Researcher: The target is a phage gp6-like head-tail connector protein from Erysipelotrichaceae, and the binder is an antibody Fv.

Target sequence: MDKILEKVKVALRIKNSTAYDDEIETYIRACLYDLDRLNIVYEPDDPEDEIITCIICYVKSKFGSGNESYKESMKAAYRDLRMAIFLDKSHRW

Starting design: VH: QVQLQQSGPEVVKPGASVKMSCKASGYTFDVSFMHWVRQKPGQGLDWIGYIFVDLGETDYDEKFKGKATLTSDTSTSTAYMELSSLRSEDTAVYYCAREDYQGPYAKDDDYWGQGTLVTVSS VL: DIVMTQSPDSLAVSLGERVTMNCKSSQSLISKNVKKNRLAWYQQKPGQSPKLLIYWASTRASGVPDRFSGSGSGTDFTLTISSVQAEDVAVYYCQQYDNLFTFGGGTKLEIK

Computed backbone of the complex, before any changes:
């Protein structure tokens, strides 16, 4: 969690604040649960860059007061990355 | 506190459909998974399906595909289940449940509604 | 589909006795990401909604007394109540959450 949270906060440009940590962790956990139910395999202590990018997209779709169009585009990006990871990981079975 | 309040009992005839509700409070509804569980009289628990509220994405146990339809409304923090083509063997209590997830774990508790009794009688 | 089998169907014991009940899955429940078993135990007292007791096969949920413990790995799991109390009268269900969700058939605990 700590490594994931740090990388997400850098992407959100709030690295030096802890004010939003609980909220951001809630979004990270929801994302990880969604990936896990699909049996997407990743390194739990140090996830691969494509997994981190996927998490960042999901968190950006939820976090902050951005407009709904931006959040919808981030949610679509999440679905696309999730699908790409799912299909890419499945050929290594 | 997390609370799940379910809609009241239903009595319907065979062939009818019913749509029941589960109103959530006390947590972040839209980033959660809502589960539905059937318990026939005197019988065990039978998982129906879930909805990932934020994405509107669902999955079901095979025997409930085409039978149950899960939806949600984030503006009212309410999950719905519609059961179609009801038969007498569908008489049961239907629960909504939210597990506490902290993926990969849930660390505390789960939360269940009080159940909705659906009675299908001729 | 993962099949969950519980045994026995029912138990009758005296207050203070140690109780074990078993749950078997048709395939391993070990999560690839967490290296833990995706197995939970639920308690349902008469007339009540189910309540989570144990998750990850052996971790007690919040507020669950120390007399409840879970053990096992892979396909074979056990719930133990070290000293049964009157309020423990219930049906106990195991549940897999590795591939979708499946409850076992339940074990009914009674006090004789």

How does the design sit?

Modeller: Every structure and outcome here is a model's prediction rather than a measurement. Binder residues carry HC or LC, numbered sequentially along each chain, and all others are the target's.

The antibody lies mostly against helices. In CDR-H1 and CDR-H3, HC Val31, Phe33 and Tyr101 cover a stretch from target Tyr27 to Arg37. In CDR-H2, HC Phe52 and Asp54 meet target Tyr58, while HC Asp54 and Glu57 pair with lysines and arginines. From CDR-L1, LC Asn33 and Arg38 engage target Asp36.

Researcher: Is binding impaired by HC F52T with HC D54M?

Modeller: Yes, it is predicted to be. HC Phe52 rests on target Asp34 and Tyr58, whereas threonine makes no lasting contact. Methionine still packs nearby but gives up HC Asp54's hydrogen bond to Tyr58 and salt bridges to Lys62 and Lys75. Either substitution could be responsible.

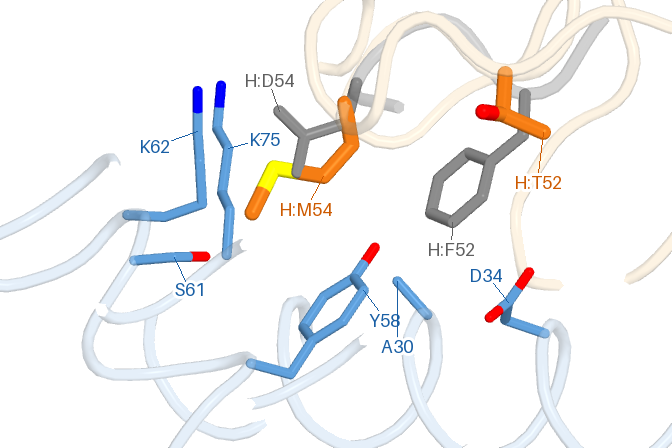
HC F52T and D54M near target Asp34, Tyr58, Lys62 and Lys75, with old side chains gray, new ones orange and target residues blue. These views use one predicted model apiece and draw its polar contacts as dashes; some don't hold up in repeat predictions, and the text doesn't count them.

Researcher: Does HC E57Y loosen the binder's hold?

Modeller: No, the modelled hold is about the same. Glutamate bridges to target Arg37, Arg79 and Arg82 but sits near the like-charged Asp34. Tyrosine packs on Asp34 and Arg82 instead. New packing and relief from repulsion may offset the lost bridges.

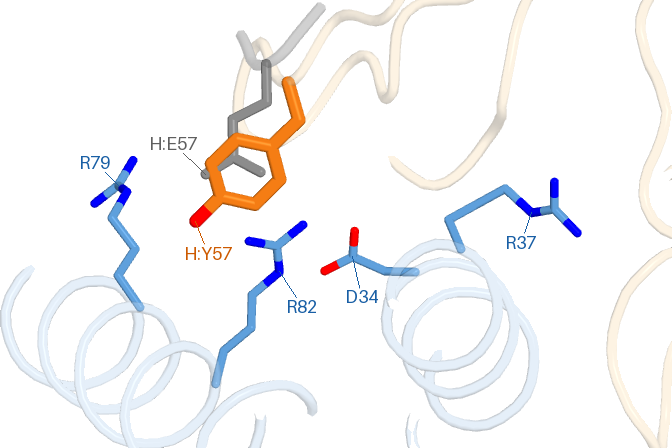
HC E57Y with target Asp34, Arg37, Arg79 and Arg82.

Researcher: Imagine a variant differing from the incumbent, our best design so far, only by HC L55Q. How does its affinity compare?

Modeller: Predicted affinity is lower. This CDR-H2 leucine lies against target Lys75 and Tyr78. Glutamine trades that for a hydrogen bond to Arg79, which loses its bridge to HC Glu57. Nonpolar packing seems more valuable here.

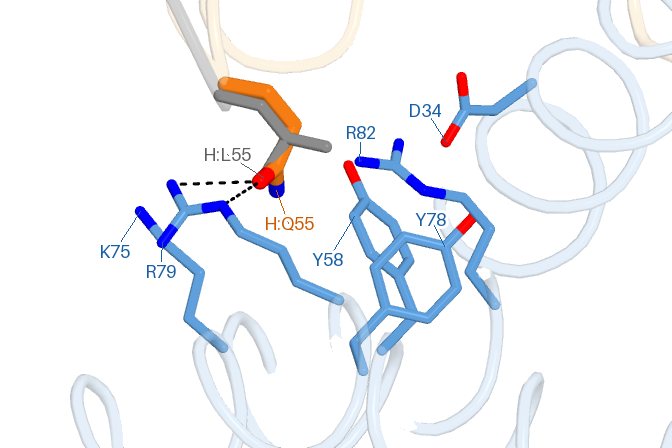
HC L55Q with target Lys75, Tyr78 and Arg79.

Researcher: After HC T28N, how well does it bind?

Modeller: Probably better, by the prediction, so this becomes the incumbent. The CDR-H1 threonine has no steady contact, and asparagine only grazes target Thr26 and Tyr27. HC His35 gains a hydrogen bond to Tyr33, so the benefit may be indirect.

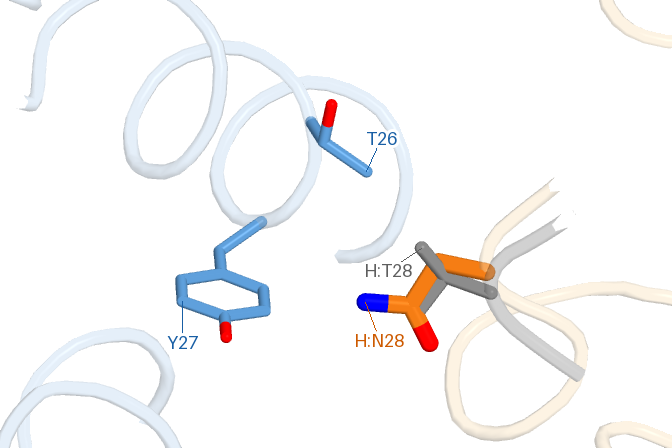
HC T28N with target Thr26 and Tyr27.

Researcher: Does HC D54A impair binding?

Modeller: Yes, severely in the prediction. Alanine touches target Tyr58 and makes a backbone hydrogen bond to Lys75, but both salt bridges and the hydrogen bond to Tyr58 disappear. This isolated change suggests that a carboxylate between the two lysines anchors the interface.

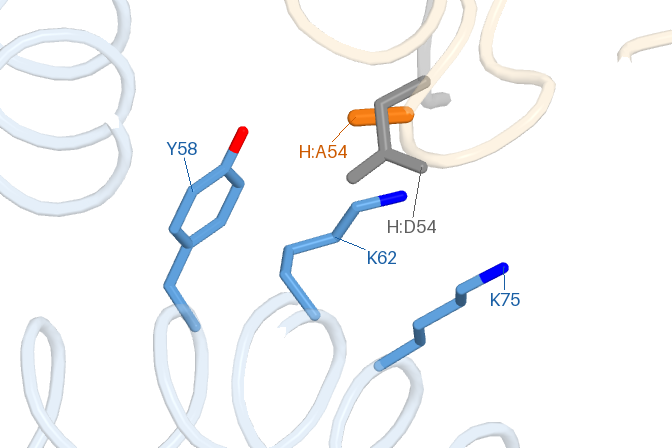
HC D54A with target Tyr58, Lys62 and Lys75.

Researcher: Is the hold reduced by HC F52Y?

Modeller: Yes, the computed hold is weaker. Tyrosine keeps target Asp34 but loses Tyr58, and HC Val31 and Phe33 shed contacts too. The added hydroxyl may not fit where phenylalanine sits.

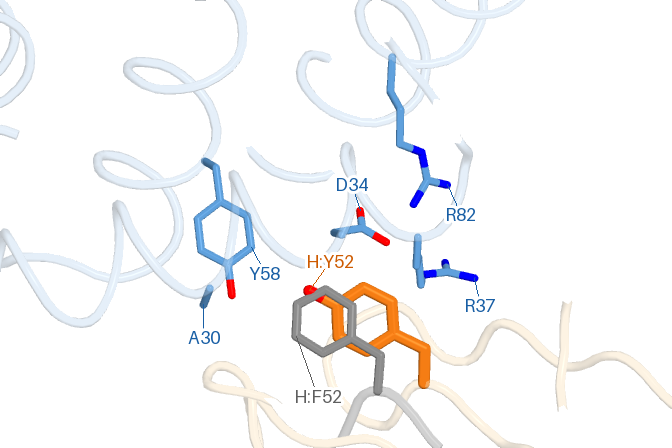
HC F52Y with target Asp34, Arg37 and Tyr58.

Researcher: Suppose the only change is HC G103H. How does affinity compare?

Modeller: It is predicted to be far lower. The CDR-H3 glycine skims target Asp36, histidine skims Arg29, and HC His35 loses its bond to Tyr33. Those contacts hardly explain the drop. Perhaps the loop needs glycine's backbone freedom.

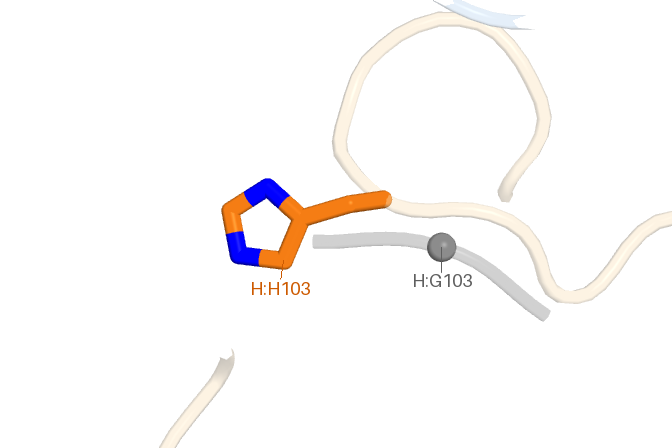
HC G103H, with the old binder laid onto the new pose and no target residue near enough to draw.

Researcher: How well does it bind after HC Q102E with LC R38K?

Modeller: Less well, the prediction says. In CDR-H3, glutamate reaches target Arg29, where glutamine makes no steady contact. But lysine loses LC Arg38's salt bridge and hydrogen bond to Asp36, only brushing it and Asn39. That loss is a plausible cause, though the substitutions aren't separated.

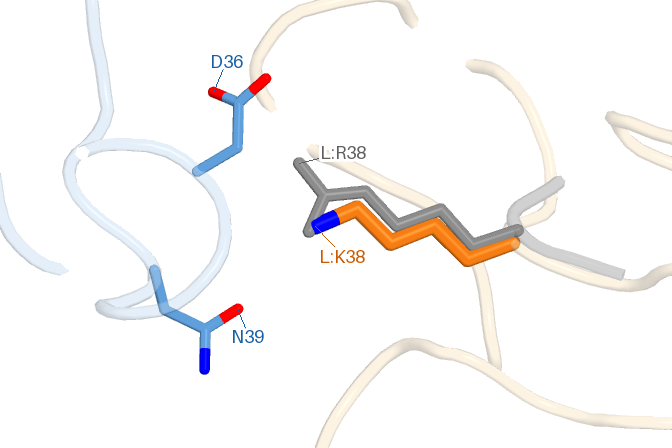
LC R38K with target Asp36 and Asn39.

Researcher: Is binding impaired by HC D54E plus HC P104W?

Modeller: Yes, greatly in the model, which cannot place this variant reliably. Glutamate lengthens the acid that pairs with target Lys62 and Lys75. Tryptophan replaces a CDR-H3 proline lightly touching Leu32, Tyr42 and Pro44. Without a dependable pose, neither can be singled out.

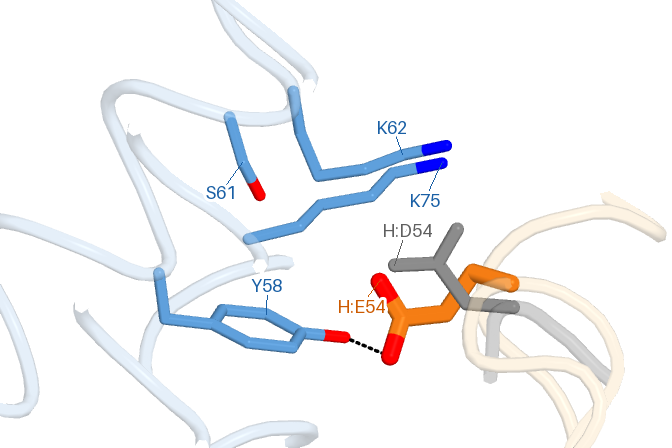
HC D54E with target Tyr58, Lys62 and Lys75.

Researcher: Does HC F52I weaken the hold?

Modeller: Yes, the predicted hold is much weaker. Isoleucine just grazes target Asp34 and Arg37. Like threonine and tyrosine, it misses Tyr58, suggesting that phenylalanine's flat shape matters beyond being hydrophobic.

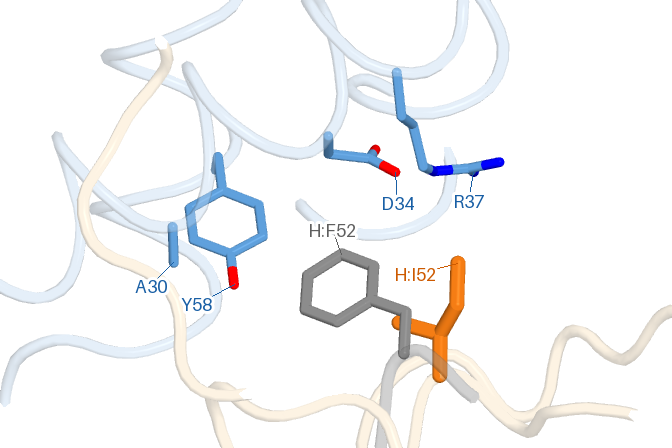
HC F52I with target Asp34, Arg37 and Tyr58.

Researcher: Picture the incumbent with HC F33L and HC K107W. Where does affinity stand?

Modeller: Far lower, as computed. HC Phe33 spans target Tyr33, Asp34 and Arg37, while leucine reaches only Tyr33. At HC 107, in CDR-H3, neither side chain makes steady contact. The lost ring may be the cause, but tryptophan could also disturb the loop.

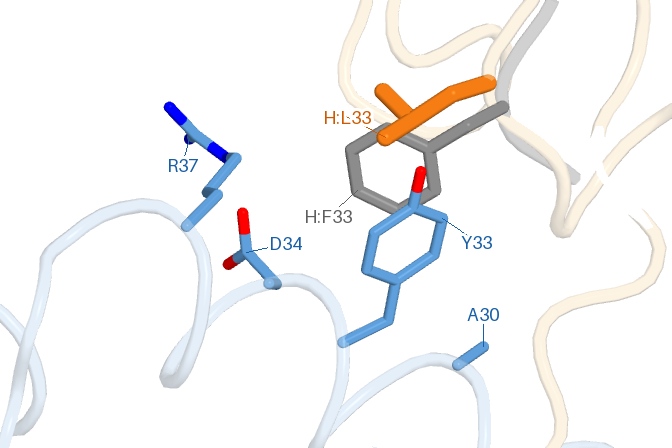
HC F33L with target Tyr33, Asp34 and Arg37.

Researcher: And how does it bind after HC E99W?

Modeller: It is expected to bind better, and this variant is carried forward. The glutamate by now only brushes target Tyr33, and tryptophan has no steady contact. However, HC Asp100 gains packing on Tyr33 and HC Pro104 on Pro44, so CDR-H3 may settle more favorably.

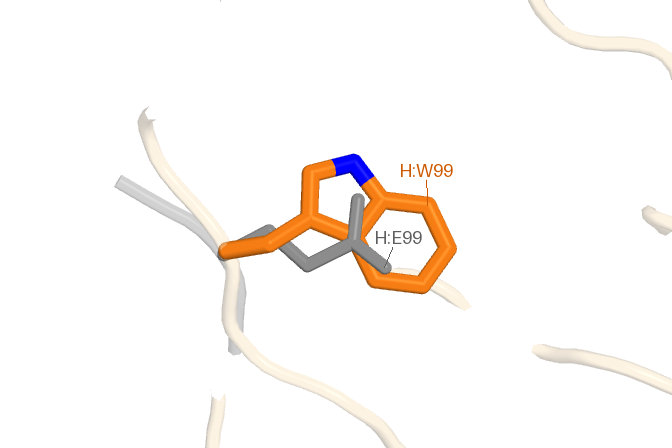
HC E99W, with no target residue near enough to draw.

Researcher: Do HC D30T and HC Y50K together impair binding?

Modeller: Yes, predicted binding falls. At HC 30, in CDR-H1, both residues only skim target Lys62. In CDR-H2, HC Tyr50 packs on Arg37, and lysine puts a positive charge beside that arginine. Repulsion may contribute, despite a new bridge from HC Asp59 to Arg37, but neither substitution is isolated.

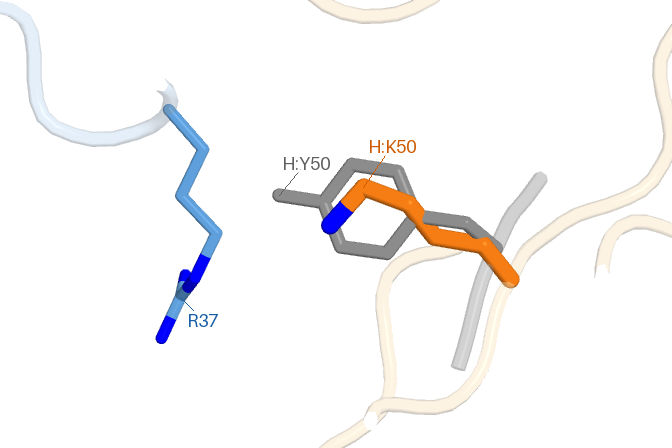
HC Y50K with target Arg37.

Researcher: Does HC Y105R reduce the hold?

Modeller: No, the modelled hold is essentially unchanged. This CDR-H3 tyrosine hydrogen-bonds to the backbone of target Met1 and Pro44 and packs on Met1, Ile4 and Leu32. Arginine keeps some packing and bridges to Asp2 and Glu25, apparently an even exchange.

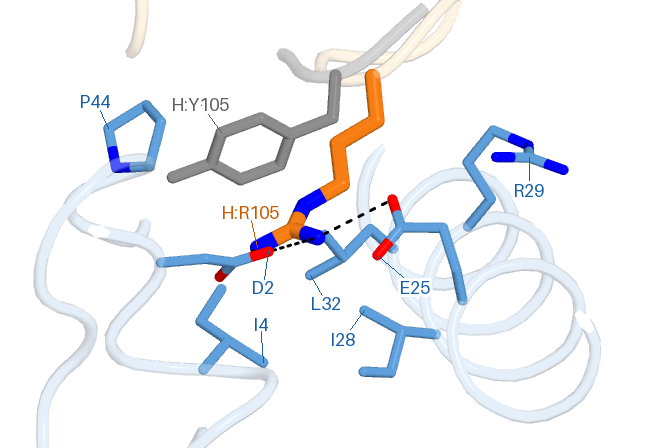
HC Y105R with target Asp2, Ile4, Glu25 and Leu32.

Researcher: Imagine adding LC D98Y and LC F101N. How does affinity compare?

Modeller: Predicted affinity is higher, so the incumbent takes both CDR-L3 substitutions. LC Asp98 grazes target Asn39, tyrosine grazes Asn39 and Trp93, and LC 101 has no steady contact either way. HC Pro104 shifts from Pro44 onto Leu32 and Tyr33. The gain may be indirect, and neither substitution can be credited alone.

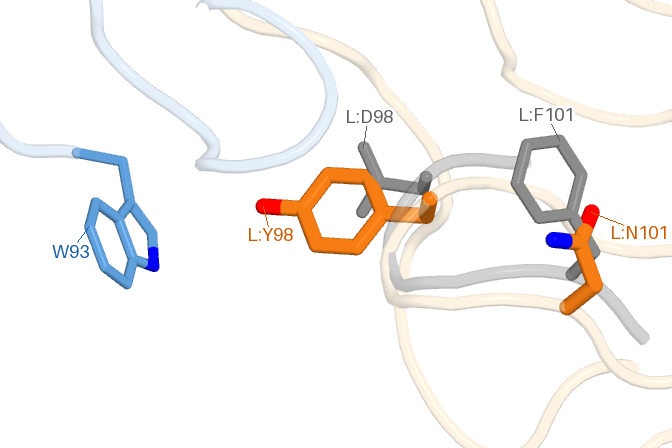
LC D98Y and F101N with target Trp93.

Researcher: After HC Y50S, how well does it bind?

Modeller: About as well, in the prediction. Serine abandons tyrosine's packing on target Arg37, whose salt bridge passes from HC Glu57 to HC Asp59. This ring looks dispensable.

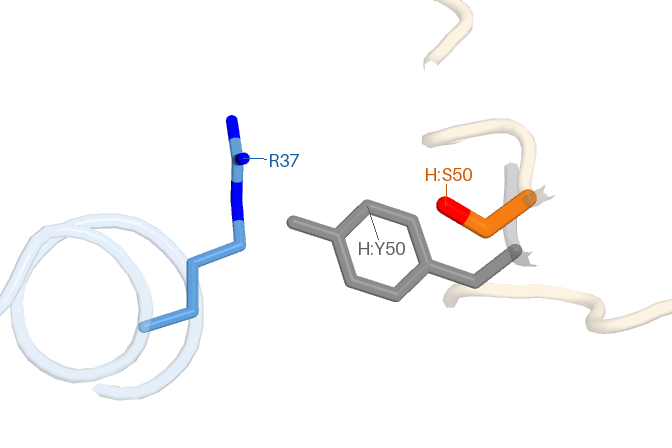
HC Y50S with target Arg37.

Researcher: Is binding impaired by HC P104L?

Modeller: No, predicted binding is preserved. Proline lies on target Leu32, Tyr33 and Asp36, while leucine lies on Tyr42 and Pro44. One patch of packing seems to replace another.

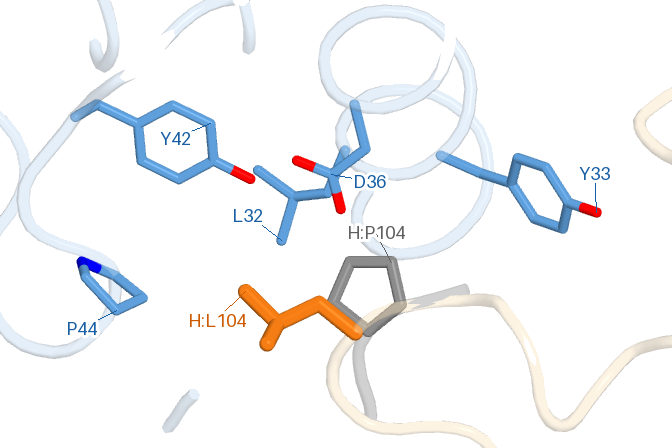
HC P104L with target Leu32, Tyr33, Asp36, Tyr42 and Pro44.

Researcher: Does HC Y105E lessen the hold?

Modeller: No, the computed hold is similar. Glutamate still touches target Met1 and Arg29, but loses Leu32 and the hydrogen bonds to Met1 and Pro44. HC Lys107 also loses a bridge to Glu25. With either charge tolerated, this position appears permissive.

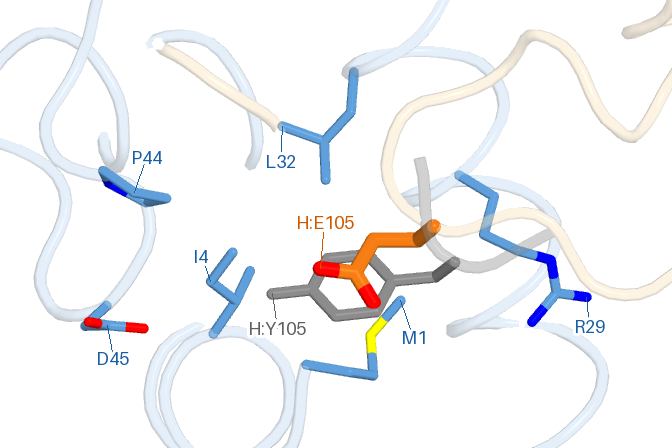
HC Y105E with target Met1, Arg29, Leu32 and Pro44.

Researcher: Which design is best overall?

Modeller: The one carrying HC T28N, HC E99W, LC D98Y and LC F101N. It is predicted to bind far better than the start, with a confidently modelled interface.

Final design: VH: QVQLQQSGPEVVKPGASVKMSCKASGYNFDVSFMHWVRQKPGQGLDWIGYIFVDLGETDYDEKFKGKATLTSDTSTSTAYMELSSLRSEDTAVYYCARWDYQGPYAKDDDYWGQGTLVTVSS VL: DIVMTQSPDSLAVSLGERVTMNCKSSQSLISKNVKKNRLAWYQQKPGQSPKLLIYWASTRASGVPDRFSGSGSGTDFTLTISSVQAEDVAVYYCQQYYNLNTFGGGTKLEIK

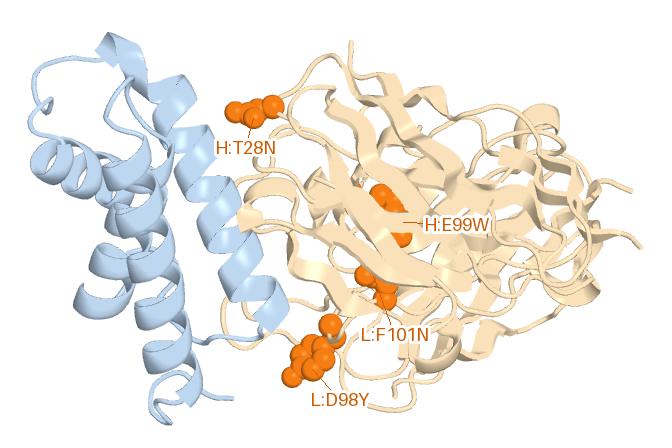
The final complex, with the target pale blue, the binder pale orange and side chains that differ from the start as orange spheres.

Researcher: What does this target want from a binder?

Modeller: The predictions favor a CDR-H2 core of aspartate at HC 54 between target Lys62 and Lys75, phenylalanine at HC 52 against Tyr58, and nonpolar leucine at HC 55. They also favor glycine at HC 103. Less certainly, because the evidence comes from paired substitutions, they favor phenylalanine at HC 33 over Tyr33, Asp34 and Arg37, and arginine at LC 38 facing Asp36.

The predicted gains come from positions with little direct contact: asparagine at HC 28, tryptophan at HC 99, and tyrosine at LC 98 together with asparagine at LC 101. HC 50, 57, 104 and 105 each tolerate some change. The predictions argue against removing the HC 54 acid, reshaping the HC 52 ring, making HC 55 polar, adding bulk at HC 103 and, tentatively, placing a positive charge beside target Arg37.